The target is a tetratricopeptide repeat protein from Adineta, possibly just one domain of it.

Target sequence: MGNYPKALSSHEKALEIRQQSLPPNHPNLAMSYNNIGLVYENMGNYSKARTFYEYAIQIGEQSLASNHPNLQNYRNNLEDVKNK

Starting minibinder: SKLRRAFLEFLQALFRIFLVLVKIEDIEVKLKFFDIVYDAHQEGKSAEELERELEEHLEENRGKMSEEDYQLLKRLIGKLAQAYREYQEAAQ

Predicted starting complex, target first:
Amino acid sequence: MGNYPKALSSHEKALEIRQQSLPPNHPNLAMSYNNIGLVYENMGNYSKARTFYEYAIQIGEQSLASNHPNLQNYRNNLEDVKNK
Amino acid sequence: SKLRRAFLEFLQALFRIFLVLVKIEDIEVKLKFFDIVYDAHQEGKSAEELERELEEHLEENRGKMSEEDYQLLKRLIGKLAQAYREYQEAAQ
């Protein structure tokens, strides 16, 4: 539980370094929404987790191949919380 | 489709806010921006109400950011509200 903010913070720092002036349609956009979903899931907020996982999937479907491992990961995360 | 494009543009506008928020160390302050957006979307709040709530939260936490980041966030909140309005119109 105490590492949840650090995990998001680490992703944010890596994204800032790599994404300073890049367009927001970069594939890391989907990863960022997925990571926000993970934060809400770890807090027990499954409704918000579902929504941010859905955002990640919709972005990923635009920018990634339909069988891309990252896109499958986002879908699996959604499935894990959908019934909660 | 027009609806999907408008929604993706809304998510892109929100992502630009997220990029500025990475400098804020207080995670609860950062998450509240996302909470406000989630609630507005889920409850069908107007773009004007969404903008007002985000600006109020920004003002409450002005001391946790540089003046430069505050002004940037203020502009980006306006752009997010416009993108949200366009998304709502496309969804009708």
């Amino acid at each position: 539980m105490g590492n949840y903010p650090k995990a998001l913070s680490s992703h944010e720092k890596a994204l800032e370094i790599r994404q300073q002036s890049l367009p927001p349609n970069h594939p890391n956009l989907a990863m960022s929404y997925n990571n926000i979903g993970l934060v809400y899931e770890n807090m027990g907020n499954y409704s918000k987790a579902r929504t941010f996982y859905e955002y990640a999937i919709q972005i990923g479907e635009q920018s990634l191949a339909s069988n891309h491992p990252n896109l499958q990961n986002y879908r699996n995360n959604l499935e894990d919380v959908k019934n909660k | 489709s027009k609806l999907r494009r408008a929604f993706l543009e809304f998510l892109q506008a929100l992502f630009r806010i997220f990029l500025v928020l990475v400098k804020i160390e207080d995670i609860e302050v950062k998450l509240k921006f996302f909470d406000i957006v989630y609630d507005a979307h889920q409850e069908g709040k107007s773009a004007e109400e969404l903008e007002r709530e985000l600006e109020e939260h920004l003002e409450e936490n002005r001391g946790k950011m540089s003046e430069e980041d505050y002004q940037l966030l203020k502009r980006l909140i306006g752009k997010l509200a416009q993108a949200y309005r366009e998304y709502q119109e496309a969804a009708q």

Every structure and outcome here is computed, with nothing measured in a lab.

The first variant combines F7I in binder helix 1 with K30L in helix 2. Phe7 rests against target Tyr55 and Gln58, while Lys30 forms a salt bridge with target Glu12. Computed binding drops sharply, and the starting design remains the baseline. No reliable binding geometry emerges. Losing either the aromatic ring or the charge pair could be responsible.

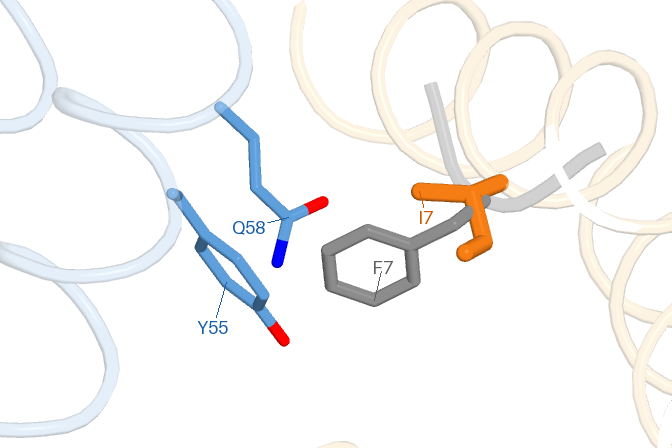
F7I beside target Tyr55 and Gln58, with the old side chain gray, the new one orange and target residues blue. These views use one predicted model apiece and draw its polar contacts as dashes; a bond that most other predictions lack is treated as absent in the text.

L11G changes a helix 1 leucine that nestles among target Tyr33, Tyr55 and Ile59 and shares a backbone hydrogen bond with Tyr33. The mutation is predicted to weaken binding greatly, leaving the binder's placement uncertain. Glycine probably both empties a hydrophobic site and loosens the helix.

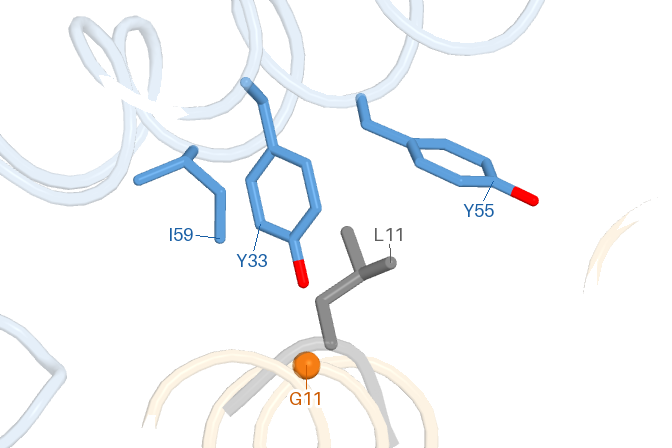
L11G laid onto the baseline pose, with target Tyr33, Tyr55 and Ile59.

One turn along, F15A removes a ring that touches target Leu15, Pro24, Leu29 and Ser32, at a position that also has a backbone hydrogen bond to Tyr33. Predicted binding is stronger, and this becomes the baseline. Ala15 keeps the hydrogen bond and sits against target Leu29 and Tyr33. The binder shifts: its Ile27 reaches target Val39, its Leu8 trades target Ile59 for Gln58, and its Lys30 salt bridge and the contact of its Phe18 with target Leu15 disappear. The smaller side chain may let the helices settle into a better overall fit.

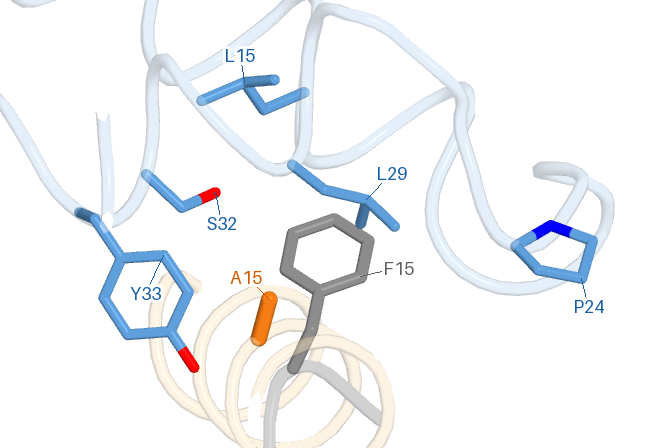
F15A with target Leu15, Pro24, Leu29, Ser32 and Tyr33.

L11N puts an amide in place of the leucine lying among target Tyr33, Tyr55 and Ile59. This is predicted to destabilize the complex severely, and no dependable pose is found. Asparagine is close to leucine in size, so the site seems to need nonpolar character as well as volume.

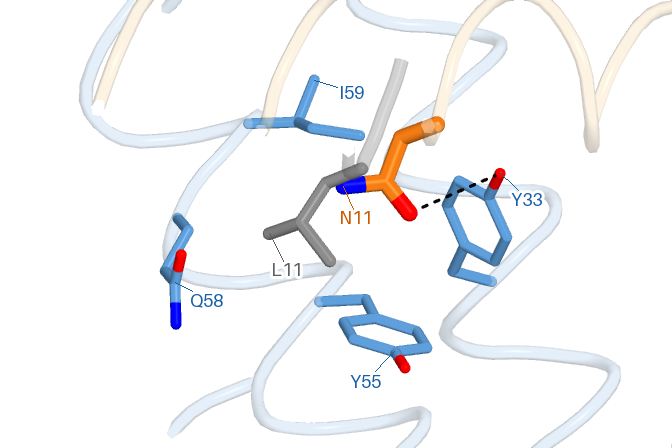
L11N with target Tyr33, Tyr55, Gln58 and Ile59.

F7Y adds a hydroxyl to the helix 1 ring that now leans on target Tyr55. Computed binding goes down, so Phe7 stays. The tyrosine contacts target Gln58 instead, and binder Leu8 loses its own contact with Gln58. The hydroxyl may draw the ring away from its aromatic partner.

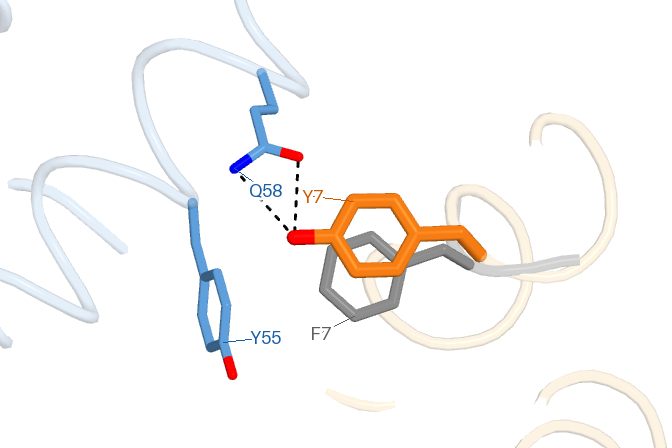
F7Y with target Tyr55 and Gln58, the old binder laid onto the new pose.

Next come Y38D in helix 2 and E68I in helix 4. Tyr38 lies against target Lys48 and Thr51, whereas Glu68 has no consistent partner on the target. Predicted binding is much weaker, and both are dropped. The binder has no well-defined position. Losing the tyrosine's broad surface is the likelier cause, even with a lysine nearby for aspartate to pair with, but the mutations are not tested separately.

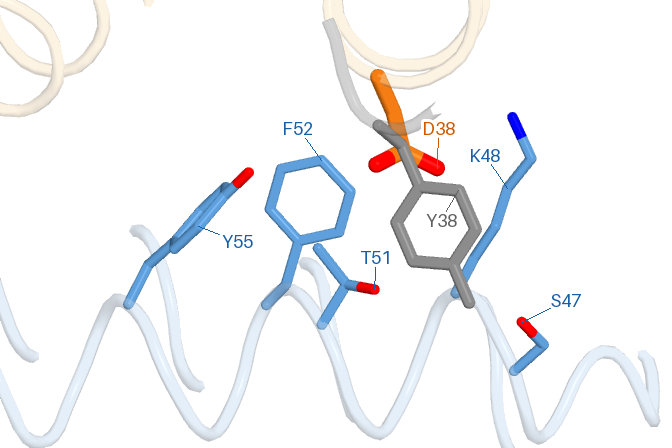
Y38D with target Ser47, Lys48, Thr51, Phe52 and Tyr55.

K23E reverses the charge of a helix 1 residue that makes no lasting target contact. Computed binding is essentially unchanged, and the baseline keeps lysine. Glu23 only grazes target His11, which suggests that charge here matters little in this pose.

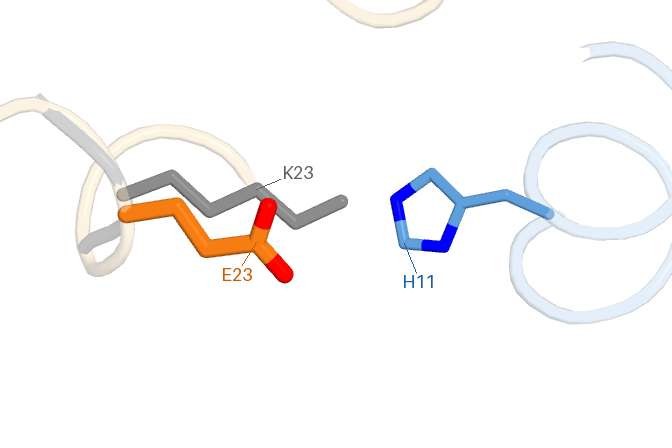
K23E near target His11, the old binder laid onto the new pose.

Another variant pairs Q12S in helix 1 with L76R in helix 4. Gln12 touches Pro24 in a target loop, and Leu76 has no regular contact with the target. Together they are predicted to strengthen binding, and both enter the baseline. Ser12 still touches Pro24, and Arg76 reaches target Gln20. Binder Glu9 also meets Pro24, while binder Leu8 regains target Ile59. A closer fit at the loop or the arginine's reach could explain the gain, so neither mutation gets sole credit.

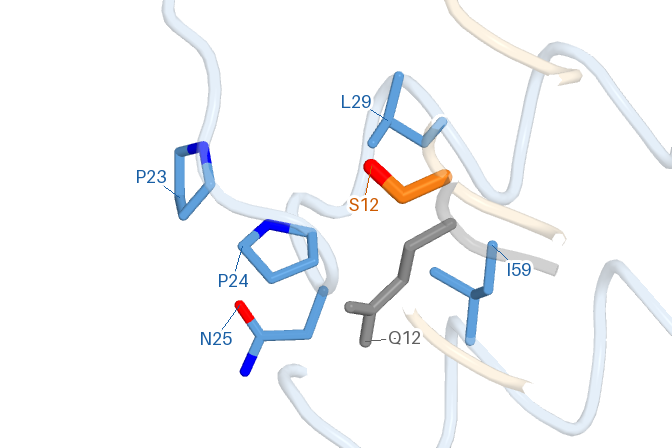
Q12S with target Pro23, Pro24, Asn25, Leu29 and Ile59.

L19S replaces a helix 1 leucine that rests on target Gln19. Computed binding falls steeply. Serine makes no sustained target contact, and binder Ala15 loses its backbone hydrogen bond to target Tyr33, although binder Arg16 gains one to the backbone of target Gln19. The leucine's nonpolar bulk may help seat this stretch of helix.

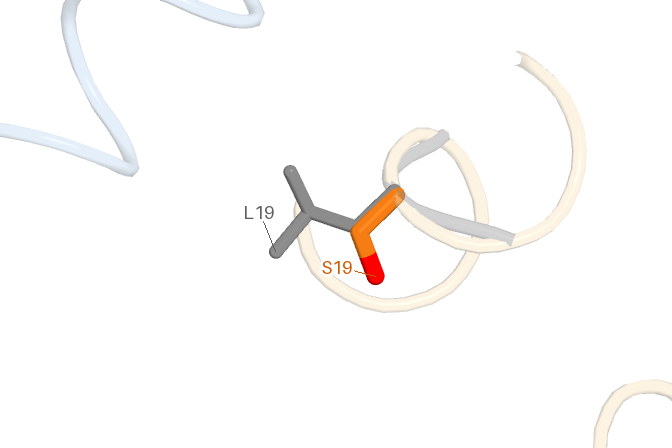
L19S, the old binder laid onto the new pose, with no target residue close enough to draw.

E68D shortens the helix 4 glutamate, which has no stable target contact. Predicted binding is about the same, and the mutation is not kept. Aspartate has no steady partner either, as expected for a conservative change away from the interface.

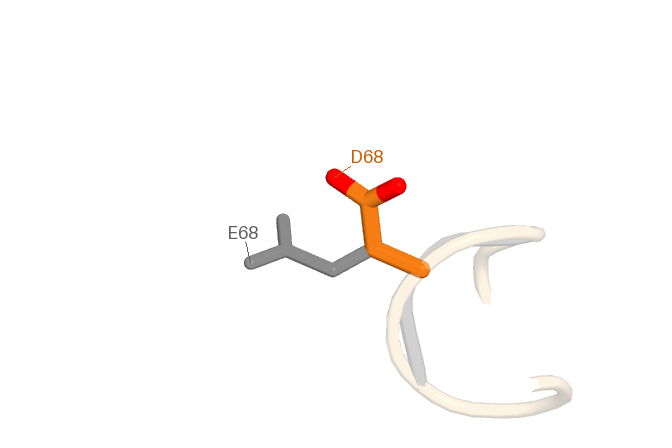
E68D, the old binder laid onto the new pose, with no target residue close enough to draw.

R4F in helix 1 comes together with F34L in helix 2. Arg4 just brushes target Gln62, while Phe34 fits against target Ile36, Tyr40 and Phe52. The pair is predicted to destabilize the complex substantially. Phe4 settles on Gln62, but Leu34 reaches only Ile36 and Tyr40, and binder Leu8 loses target Ile59. The missing Phe52 contact is a plausible cause, though this variant alone cannot divide the blame.

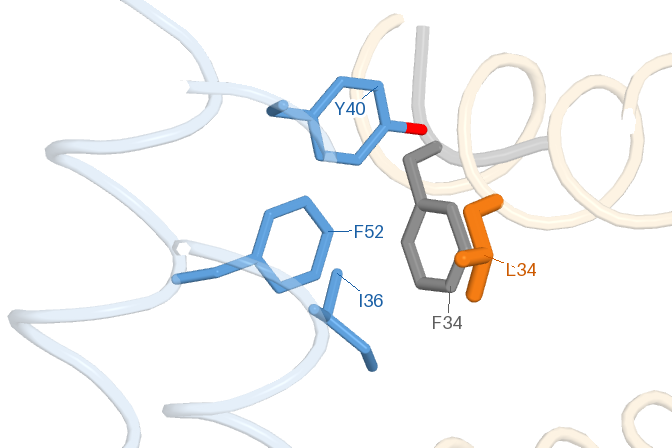
F34L, made together with R4F, beside target Ile36, Tyr40 and Phe52.

D35Q alters a helix 2 aspartate that hydrogen bonds to target Tyr40 and forms a salt bridge with target Lys48. Predicted binding is far weaker, with no trustworthy pose. Glutamine is neutral and longer, so it cannot make the salt bridge and probably fits the hydrogen bond poorly.

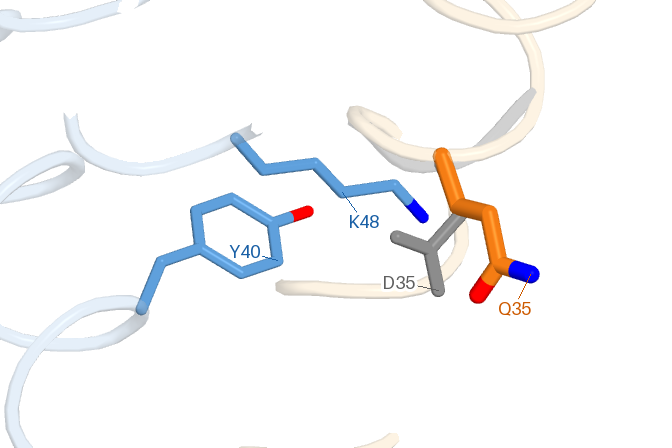
D35Q laid onto the baseline pose, with target Tyr40 and Lys48.

F34L on its own replaces the ring that touches target Ile36, Tyr40 and Phe52. It is predicted to weaken binding, though less than it does alongside R4F. Leucine again misses Phe52, and binder Leu31 loses its backbone hydrogen bond to target Tyr40. A new contact between binder Leu72 and target Glu16 does not compensate. The ring seems necessary to span this patch, and R4F probably adds a cost of its own.

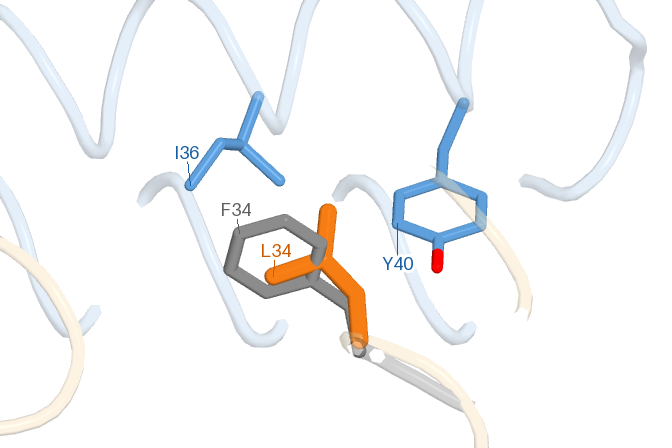
F34L with target Ile36 and Tyr40, the old binder laid onto the new pose.

R4K and R16K swap two helix 1 arginines for lysines. Arg4 lightly touches target Gln62, and Arg16 hydrogen bonds to the backbone of target Leu22. Computed binding hardly moves, so the arginines stay. Lys4 still skims Gln62, while Lys16 lies against Leu22 and bonds to the backbones of target Gln20 and Leu22. Either long, positive side chain can apparently serve these carbonyls.

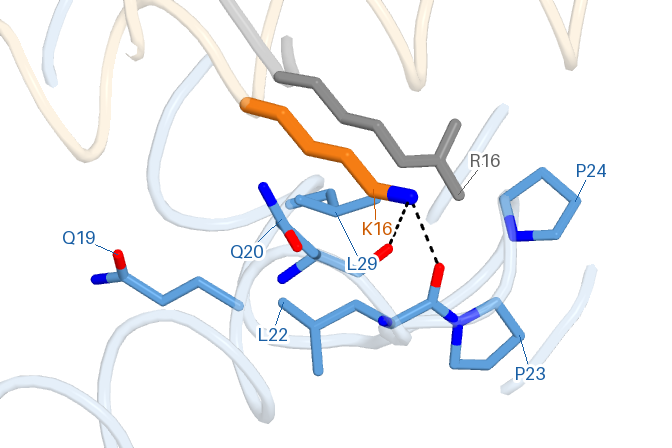
R16K with target Gln19, Gln20, Leu22, Pro23, Pro24 and Leu29.

L11H in helix 1 is combined with I27V in helix 2. Leu11 occupies the site formed by target Tyr33, Tyr55 and Ile59, and Ile27 touches target Val39. Computed binding goes down a long way, and the docking is unresolved. Given the glycine and asparagine results, the polar histidine is the main suspect, although trimming Ile27 may contribute.

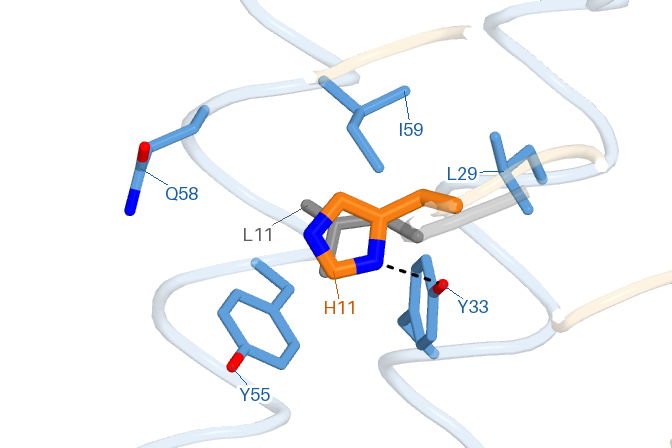
L11H with target Leu29, Tyr33, Tyr55, Gln58 and Ile59.

L19P puts proline in place of the helix 1 leucine next to target Gln19. Predicted binding is weaker. Pro19 makes only glancing contact with target Arg18 and Gln20, and the pose shifts. Binder Arg4 gains a salt bridge to target Glu61, but binder Glu9 leaves target Pro24 and binder Arg16 loses its bond to target Leu22. As with serine, losing leucine's bulk likely matters, and proline may also distort the helix. The contacts do not clearly explain why it costs less than serine.

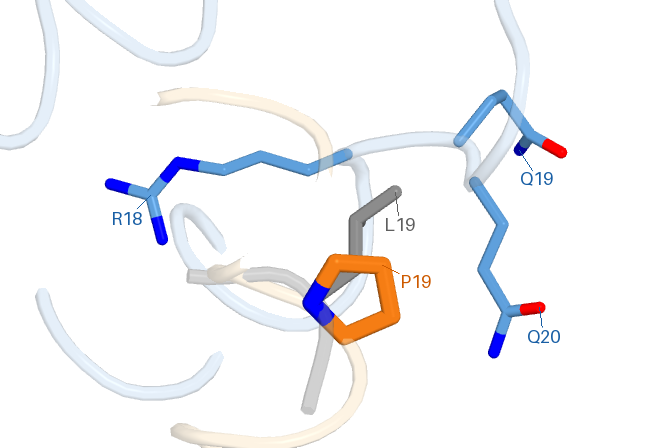
L19P with target Arg18, Gln19 and Gln20, the old binder laid onto the new pose.

L14E introduces a charge where a helix 1 leucine lies against target Tyr33. The mutation is predicted to weaken binding drastically, and no credible arrangement of the complex emerges. Burying a carboxylate against this aromatic surface is probably too costly.

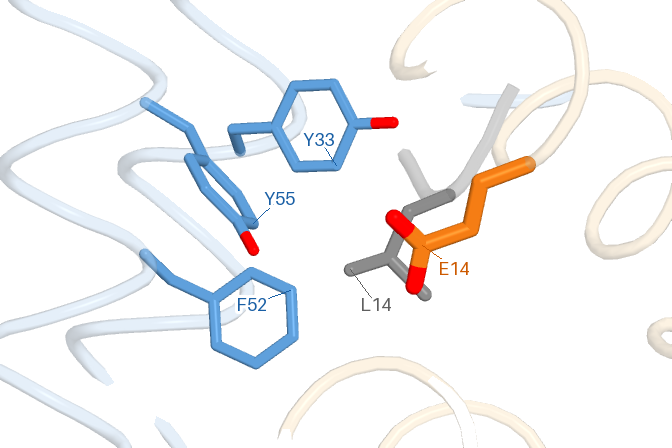
L14E with target Tyr33, Phe52 and Tyr55.

F18W enlarges a helix 1 ring that touches target Ser32 and Ile36. This is predicted to stabilize the complex and becomes the baseline. Trp18 keeps both contacts and adds target Asn35. Binder Arg16 gains contact with target Leu29 and a hydrogen bond to the backbone of target Gln19, and binder Asp35 adds a backbone hydrogen bond with target Tyr40. The larger ring likely covers the target helix more fully, outweighing the loss of binder Leu8's contact with target Ile59 and binder His41's hydrogen bond to target Tyr55.

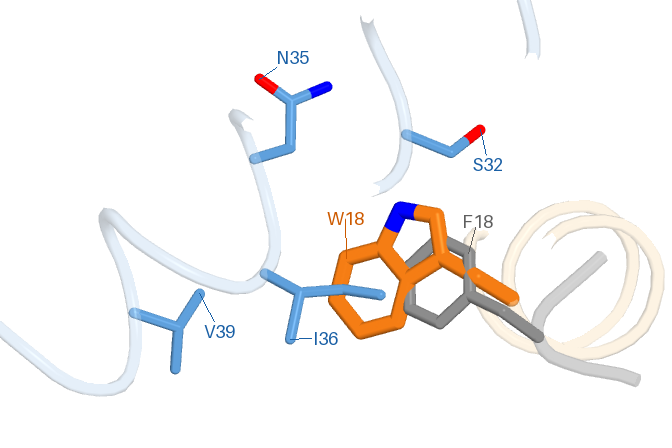
F18W with target Ser32, Asn35, Ile36 and Val39.

L14F enlarges the helix 1 leucine beside target Tyr33. Computed binding drops heavily, so Leu14 stays. Phe14 touches both Tyr33 and target Phe52, but binder Phe34 loses Phe52. New hydrogen bonds from binder Ser12 to the backbone of target Pro24 and from binder His41 to target Tyr55 do not make up for it. The extra ring seems to crowd Phe34 out of place.

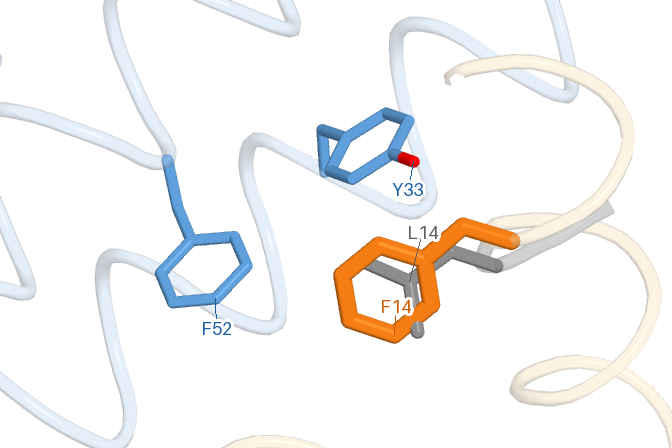
L14F with target Tyr33 and Phe52.

The best design overall carries Q12S, F15A, F18W and L76R. Its interface is confidently modelled, and its predicted binding is far stronger than that of the starting design.

Final sequence: SKLRRAFLEFLSALARIWLVLVKIEDIEVKLKFFDIVYDAHQEGKSAEELERELEEHLEENRGKMSEEDYQLLKRRIGKLAQAYREYQEAAQ

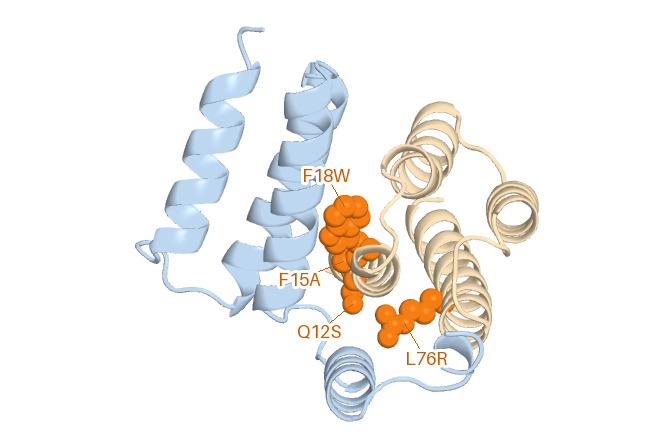
The final complex, with the target pale blue, the binder pale orange and side chains that differ from the start as orange spheres.

The predictions favor a closely fitted hydrophobic core on binder helices 1 and 2. Helix 1 does best with Phe7 against target Tyr55, Leu11 among target Tyr33, Tyr55 and Ile59, and Leu14 against Tyr33. It also favors small Ala15 beside target Leu29, large Trp18 over target Ser32, Asn35 and Ile36, and leucine at 19. On helix 2, Phe34 should reach target Phe52, and Asp35 should pair with target Tyr40 and Lys48. Keeping Tyr38 against target Lys48 and Thr51 also looks prudent.

At the edges, the predictions accept arginine or lysine at binder positions 4 and 16 and favor Ser12 and Arg76 as a pair. They argue against glycine or polar residues at 11, a negative charge or extra bulk at 14, a hydroxyl on the ring at 7, serine or proline at 19, leucine at 34 and a neutral amide at 35.